# A helical minibinder against an Acinetobacter peptidase A2 domain-containing protein

A proline, the second in an unbroken run of five, marks this site on a peptidase A2 domain-containing protein from Acinetobacter. Its loop follows a short helix and lies near strands rich in leucine and proline. The binder was an 81-residue miniprotein. All structures and binding effects described here were computed, and none was measured in an experiment.

Target sequence: MPSVNLPLFNNSAIIQALVLPSVPRLEELTRQGLPPPPPQHVNLLVDSGASGTCIDATFLQRLNLNPTSKVPVLTPSTNGVPFYVDCYDVQLLVFHNNILDGTQTVQTPILNHHQSLRVTGNSMAGQGIDGLLGMDVLKHCLFTINGKVNSFSLWW

Starting binder sequence: EELDYKEAKEIFKIYIVAALYKFESKTKDKDKDSDEYKKAKKSAKAFLKNITKYFAKSNGKSLEEAEEILNETIEEFLKNQ

This is the structural model for those sequences.
Amino acid sequence: MPSVNLPLFNNSAIIQALVLPSVPRLEELTRQGLPPPPPQHVNLLVDSGASGTCIDATFLQRLNLNPTSKVPVLTPSTNGVPFYVDCYDVQLLVFHNNILDGTQTVQTPILNHHQSLRVTGNSMAGQGIDGLLGMDVLKHCLFTINGKVNSFSLWW
Amino acid sequence: EELDYKEAKEIFKIYIVAALYKFESKTKDKDKDSDEYKKAKKSAKAFLKNITKYFAKSNGKSLEEAEEILNETIEEFLKNQ
Repeated sequence: MPSVNLPLFNNSAIIQALVLPSVPRLEELTRQGLPPPPPQHVNLLVDSGASGTCIDATFLQRLNLNPTSKVPVLTPSTNGVPFYVDCYDVQLLVFHNNILDGTQTVQTPILNHHQSLRVTGNSMAGQGIDGLLGMDVLKHCLFTINGKVNSFSLWW
Repeated sequence: EELDYKEAKEIFKIYIVAALYKFESKTKDKDKDSDEYKKAKKSAKAFLKNITKYFAKSNGKSLEEAEEILNETIEEFLKNQ
């Protein structure tokens, strides 16, 4: 079972991940004889308070993805009027720790359980993170925070 | 430059690994004779062939050199399972 075990950064659980096009998109690119775009490296805040996963739209644009749907978003600032955010289908590979013999950790990118994950494309400019890993993913994981040793773990 | 090739090789390996995880996930509980297994195998082979040809062409490498990297990456993946 893959995992990460890392210190909290400013009381936050932040993971490194790769964003890739969805499986259907990759199949279409293969059919056309076209290469896939470069994977996008993102830092995600693990956020059990978020119902869905979101990624800064600039990374989704670099993958040359088209939106697959829209979802309404209601916040106090919208005063009961939803605004719509574009959704994209992606693959998400989360870096995990390969614990070797006491002194080194080797991280290997792996797919999490979602080989086609619907994410919203939000602006994250100026927030120090590139997106949120929400309960849509976390409900399939074991996520723990150990504040006594300033650490967290995520198992998938 | 050397950094550009190193980055291109890393991208190639990332997509190989992604395809292997996809194949494993799609075939985990499937009979090798099933249509689902056969389709997943064909799709994985087509994708891997496509990215291997692209890597070779884009980096001035022979197909044989690119296939060596592919095979090494597959062996490394299987060792870590």

That proline was the target's Pro36, within the run Pro35–Pro39. In the starting model, the binder's first helix brought Ile11 and Ile14 against Pro39, placed Tyr15 between the prolines and the target's Leu20 and Leu26, and paired Lys22 with the target's Glu27. Its second helix presented Phe47, Asn50, Ile51 and Tyr54 to the short helix and the loop after it.

Each design was made from, and compared with, the best one so far, called the parent.

## Helix 2 and the Pro109 strand

With p.Tyr21Leu/p.Tyr54Phe, the binder was predicted to grip the target better. In helix 1, Tyr21 had only grazed the target's Pro109, whereas leucine settled against neighbouring Ile110. In helix 2, Tyr54 had rested on the target's Pro35, and phenylalanine extended that contact to Gly33 and Leu34. Both changes removed a hydroxyl group, which plausibly suited these nonpolar surfaces, but neither was tested alone. This design became the parent.

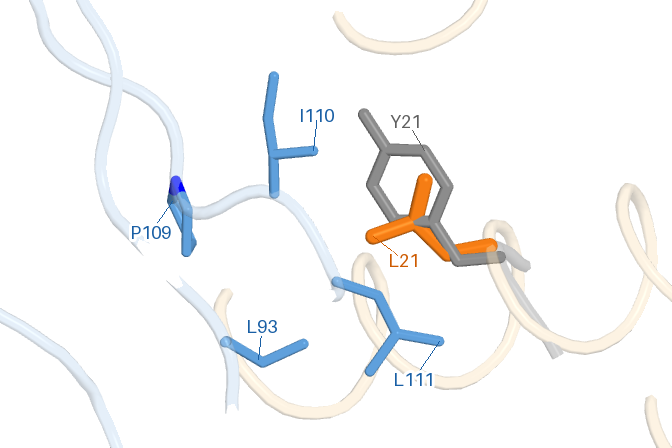
The p.Tyr21Leu change near the target's Leu93, Pro109, Ile110 and Leu111, with the old side chain in gray, the new one in orange and target residues in blue. Here and below, any dashes link polar atoms that lie close in one sampled model; the discussion ignores those that don't recur across predictions.

The p.Ile51Asn substitution sharply reduced predicted affinity. Asparagine still met the target's Pro36, as isoleucine had, and the binder's Phe47 and Asn50 even picked up contacts with Pro36 and Gly33. The likely problem was chemical: a proline ring offers an amide no hydrogen bond to repay the water it must shed. The parent kept Ile51.

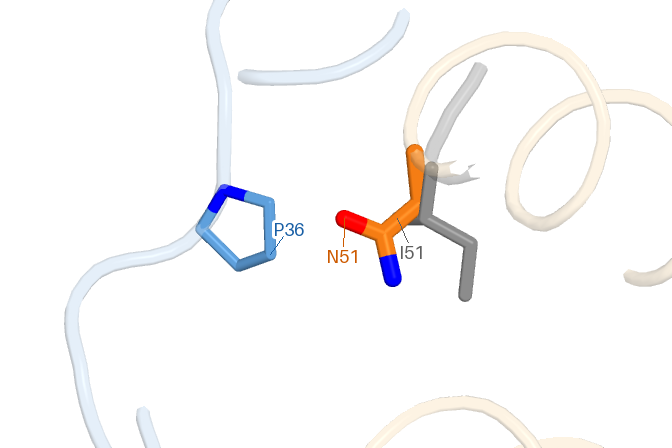
The p.Ile51Asn change beside the target's Pro36.

Introduced into the parent, p.Phe47Leu was a setback for modelled binding and was dropped. Leucine preserved the contact with the target's Leu26. Elsewhere, the binder's Ser43 gained a hydrogen bond to the target's Glu27, but Lys22 lost its salt bridge to that residue and Ile11 left Pro38. The smaller side chain may have supported the surrounding interface less well than the aromatic ring.

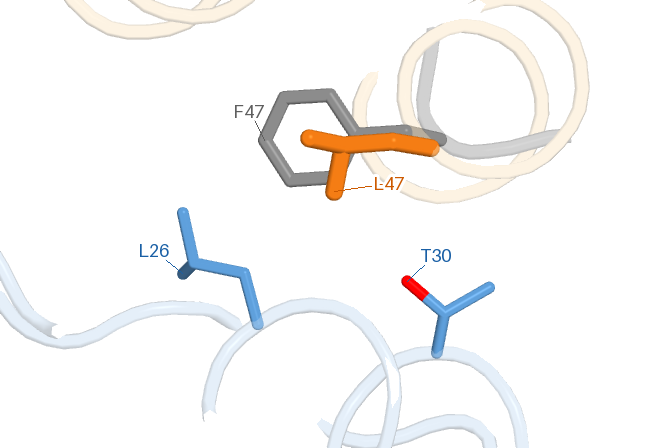
The p.Phe47Leu change beside the target's Leu26 and Thr30.

With p.Asn50Gln, the computed grip on the target was far worse. Asn50 had leaned on the target's Thr30 while hydrogen bonding to the backbone of Leu34. Glutamine stayed against Thr30 but bonded to that residue's backbone instead. The extra methylene apparently put the amide out of register with the loop, and the new bond did not compensate. Asn50 was retained.

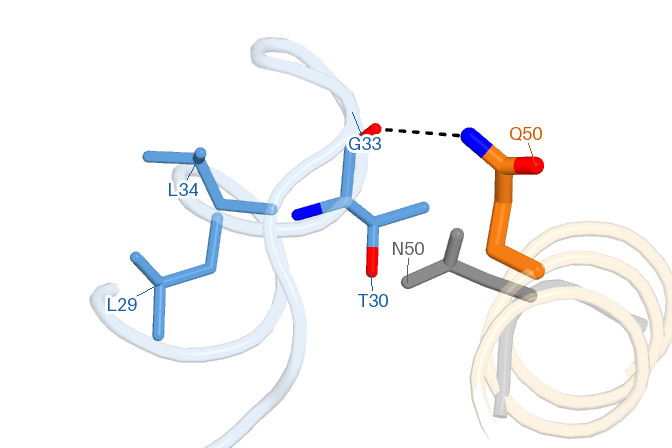
The p.Asn50Gln change among the target's Leu29, Thr30, Gly33 and Leu34.

The p.Leu21Lys substitution greatly reduced the expected affinity and was discarded. Leucine had lain against the target's Ile110, but with lysine the binder could not be placed reliably, so no new contacts could be read. A charged group was probably a poor match for this hydrophobic stretch of the target.

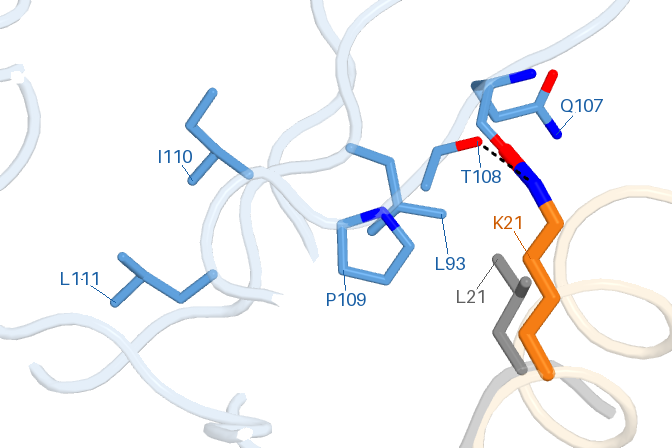
The p.Leu21Lys change near the target's Leu93 and Gln107–Leu111.

Introduced together, p.Lys42Ala/p.Asn50Phe were a predicted setback for binding. Position 42 had no stable contact with the target as either residue. Phe50 spread across the target's Thr30, Gly33, Leu34 and Pro35, but could not make the backbone hydrogen bond, and the binder's Phe47 came away from Leu26. The effects could not be separated, although the result fitted the idea that the bond to Leu34 was worth more than added bulk. Neither change was kept.

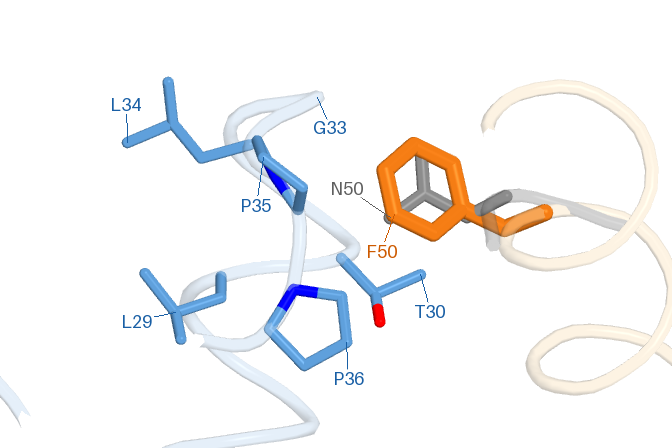
The p.Asn50Phe change beside the target's Leu29, Thr30 and Gly33–Pro36.

With p.Phe47Asn, the binder was modelled to hold the target much less well, and the parent stood. Phenylalanine had covered the target's Leu26, while the asparagine design gave no dependable bound arrangement. Together with the milder loss for leucine, this suggested that position 47 needed both hydrophobic character and size.

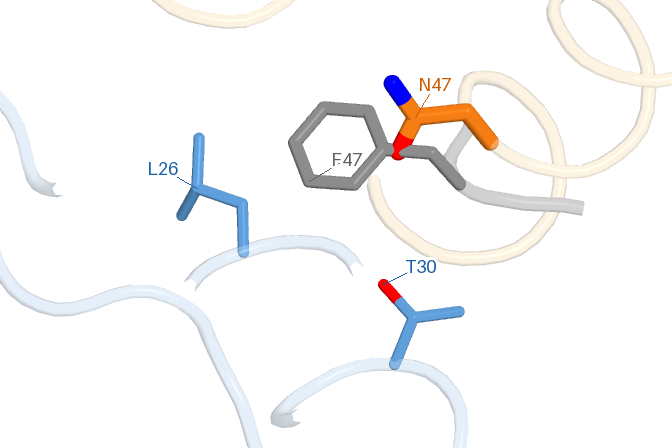
The p.Phe47Asn change near the target's Leu26 and Thr30.

## The polar rim and Pro36

The p.Lys26Arg substitution was about neutral for predicted affinity and was not adopted. The binder's Lys26, in helix 1, had only brushed the target's Gln115, and arginine brushed Glu27 instead. The binder's Ser43 also gained a hydrogen bond to Glu27. Such light contacts at the rim seemed to count for little.

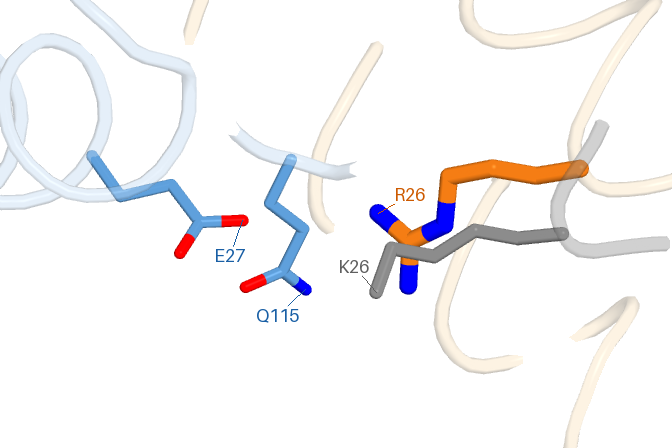
The p.Lys26Arg change near the target's Glu27 and Gln115.

Introduced into the parent, p.Ile51Leu was a major setback for computed binding. Leucine hardly reached the target's Pro36, and the binder shifted on the target. Its Phe54 moved onto Pro36, while Asn50 lost the hydrogen bond to Leu34. Since leucine is as large and about as nonpolar as isoleucine, the branching of the side chain probably mattered as well as its chemistry. Ile51 stayed.

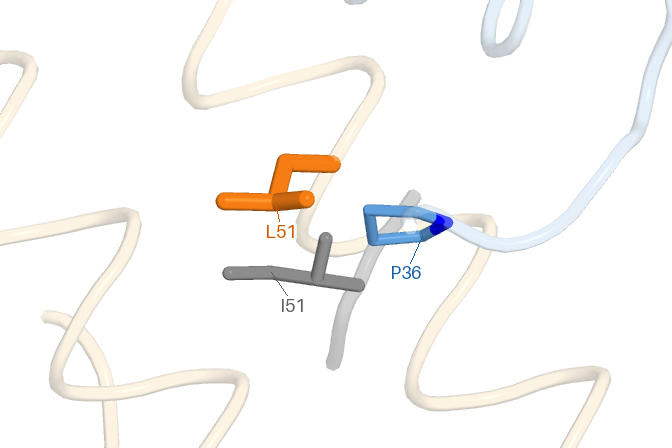
The p.Ile51Leu change beside the target's Pro36.

With p.Lys26Leu, the predicted grip was about the same, and the parent was retained. Leucine skimmed the target's Gln115 much as lysine had. Removing the charge cost nothing evident, which suggested that this position contributed little in this parent.

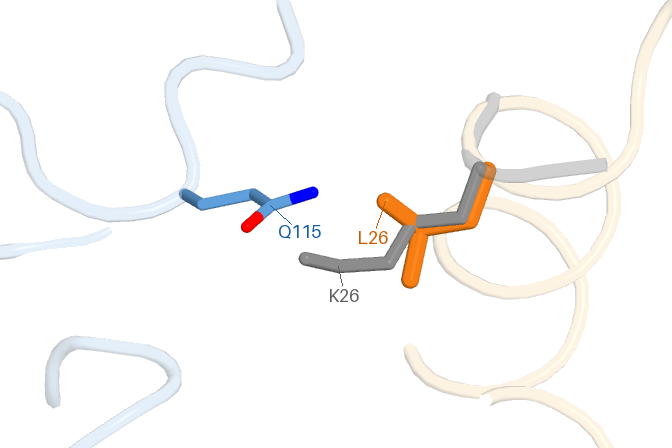
The p.Lys26Leu change near the target's Gln115.

## The Pro36–Pro39 stretch

The p.Ile14Met substitution steeply reduced modelled affinity and was set aside. The binder's Ile14 had bridged the target's Leu18, on a strand, and Pro39, in the loop. With methionine the placement of the binder became uncertain. A longer, more flexible chain may have fitted poorly where a compact, branched one had sat.

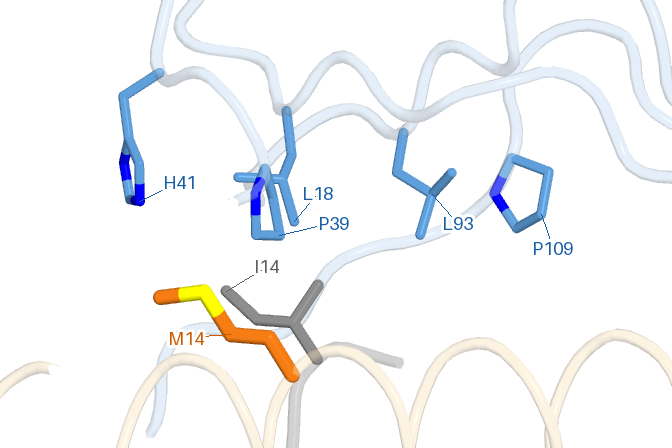
The p.Ile14Met change among the target's Leu18, Pro39, His41, Leu93 and Pro109.

Introduced together, p.Tyr15Trp/p.Lys26Asp were a large predicted setback, and neither was carried forward. The binder's Tyr15 had nestled among the target's Leu20, Leu26, Pro36 and Pro39 and hydrogen bonded to the backbone of Pro37. The new design yielded no trustworthy complex. Tryptophan, bulkier and lacking the hydroxyl, was the likelier cause, given the earlier tolerance at position 26. However, aspartate was never tried there alone and could have been repelled by the target's Glu27.

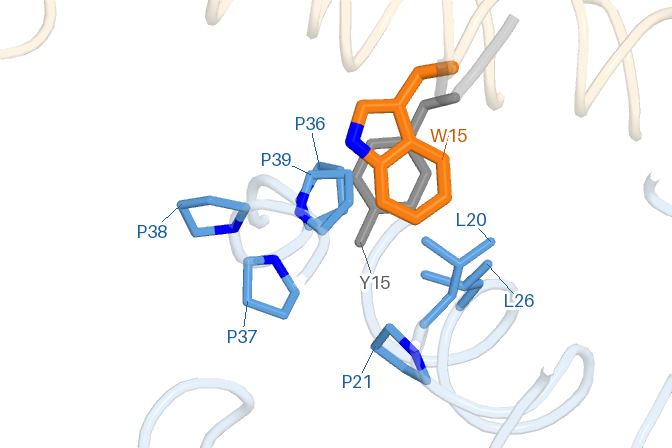
The p.Tyr15Trp change among the target's Leu20, Pro21, Leu26 and Pro36–Pro39.

With p.Ile11Asp, the binder was predicted to grip the target far better. Isoleucine had touched the target's Pro38 and Pro39, and aspartate kept only Pro39, so the contacts did not explain the gain. A small charged residue may have been more comfortable at this edge of the interface, or may have favored helix 1 by sitting near the binder's own lysines. This design became the parent, carrying Asp11, Leu21 and Phe54.

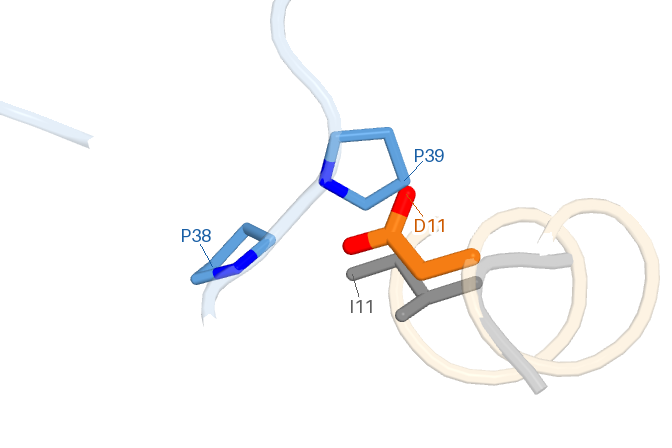
The p.Ile11Asp change beside the target's Pro38 and Pro39.

The p.Ile51Asn substitution, repeated in this new parent, reduced the expected affinity, though less severely than before. Asparagine again kept the contact with the target's Pro36, and again a polar amide seemed a poor partner for the ring. The change was not kept.

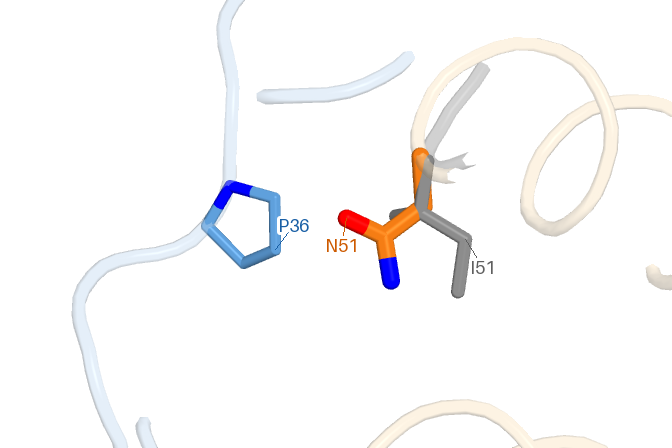
The p.Ile51Asn change beside the target's Pro36, in the Asp11 parent.

Introduced into the parent, p.Tyr15Lys was a severe setback for modelled binding and was abandoned. Tyrosine had contacted the target's Leu20, Pro21, Leu26, Pro36 and Pro39, besides bonding to the Pro37 backbone. The lysine design could not be positioned with any certainty. Here position 15 was changed alone, and the result suggested that a flexible, charged chain could not replace a flat ring tipped with a hydroxyl in this nonpolar hollow.

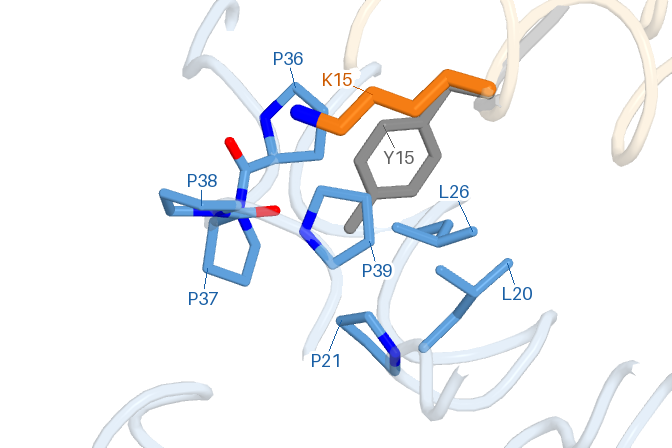
The p.Tyr15Lys change, laid onto the parent's pose, among the target's Leu20, Pro21, Leu26 and Pro36–Pro39.

## The binder's loop and the Val23 helix

With p.Asp33Gly, the computed grip was about the same. This position lay in the loop between the binder's first two helices, and neither residue made a lasting contact with the target, which probably explained the indifference. The parent kept Asp33.

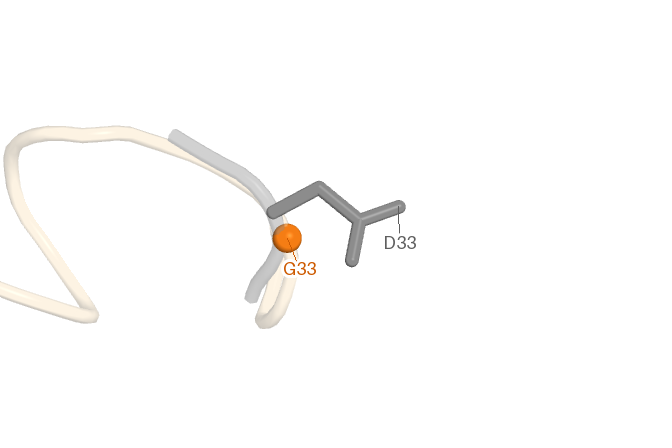
The p.Asp33Gly change, with no target residue close enough to be drawn.

The p.Lys22Thr substitution enhanced predicted affinity. In helix 1, Lys22 had lain against the target's Val23, formed a salt bridge with Glu27 and made a backbone hydrogen bond with His114. Threonine gave up both polar links, kept Val23 and added Gln115. The binder's Lys26 then took over the salt bridge to Glu27. The gain may have come from seating a compact side chain against Val23 while a neighbour supplied the charge. This change was kept.

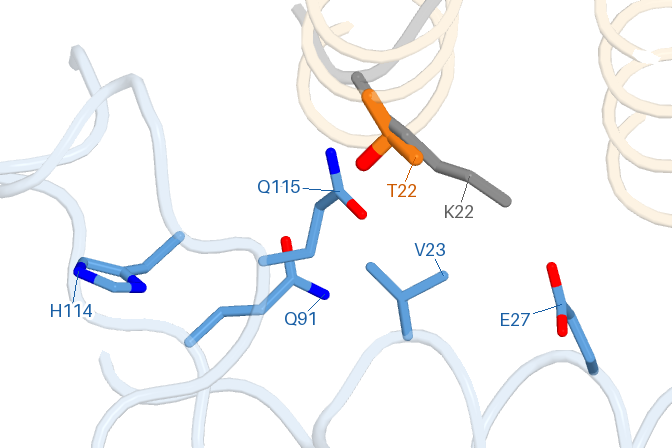
The p.Lys22Thr change among the target's Val23, Glu27, Gln91, His114 and Gln115.

## The resulting complex

The best design overall carried p.Ile11Asp/p.Tyr21Leu/p.Lys22Thr/p.Tyr54Phe. It was predicted to bind far better than the starting binder, and its interface was modelled with confidence. In this model the binder's Leu21 rested on the target's Pro109, while Ser25 hydrogen bonded to Gln115.

Final binder sequence: EELDYKEAKEDFKIYIVAALLTFESKTKDKDKDSDEYKKAKKSAKAFLKNITKFFAKSNGKSLEEAEEILNETIEEFLKNQ

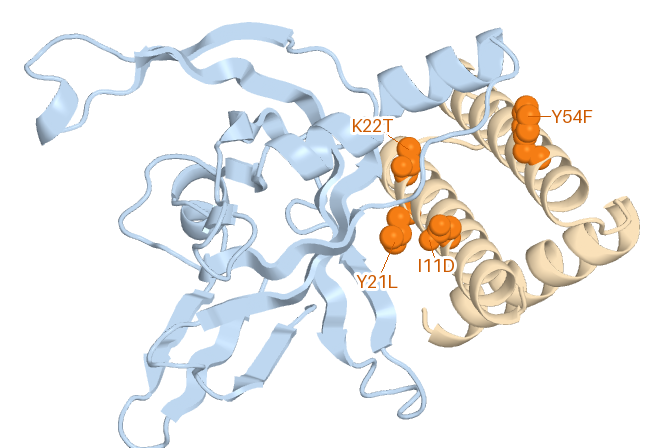
The whole final complex, with the target in pale blue, the binder in pale orange and the side chains that differ from the start as orange spheres.

## What the target wants from a binder

The predictions favored closely fitted nonpolar side chains over the target's prolines and leucines: a compact isoleucine at binder position 14 between Leu18 and Pro39, a large aromatic ring at 47 on Leu26, and the branched shape of isoleucine at 51 on Pro36. They also favored residues able to bond to the loop's backbone, with tyrosine at 15 reaching Pro37 and asparagine at 50 reaching Leu34.

Toward the edges, the models preferred aspartate at binder position 11, for reasons that remained unclear, and threonine at 22 against Val23. Leucine at 21 and phenylalanine at 54 were favored as a pair. Position 33 accepted glycine, and position 26 accepted arginine or leucine, although both were tried before Lys26 acquired its salt bridge to the target's Glu27.

The predictions argued against lysine at binder positions 15 and 21 and against asparagine at 47 and 51, all of which faced nonpolar target surface. They also disfavored seemingly conservative swaps that altered reach or shape: methionine at 14, leucine at 47 or 51, and glutamine at 50.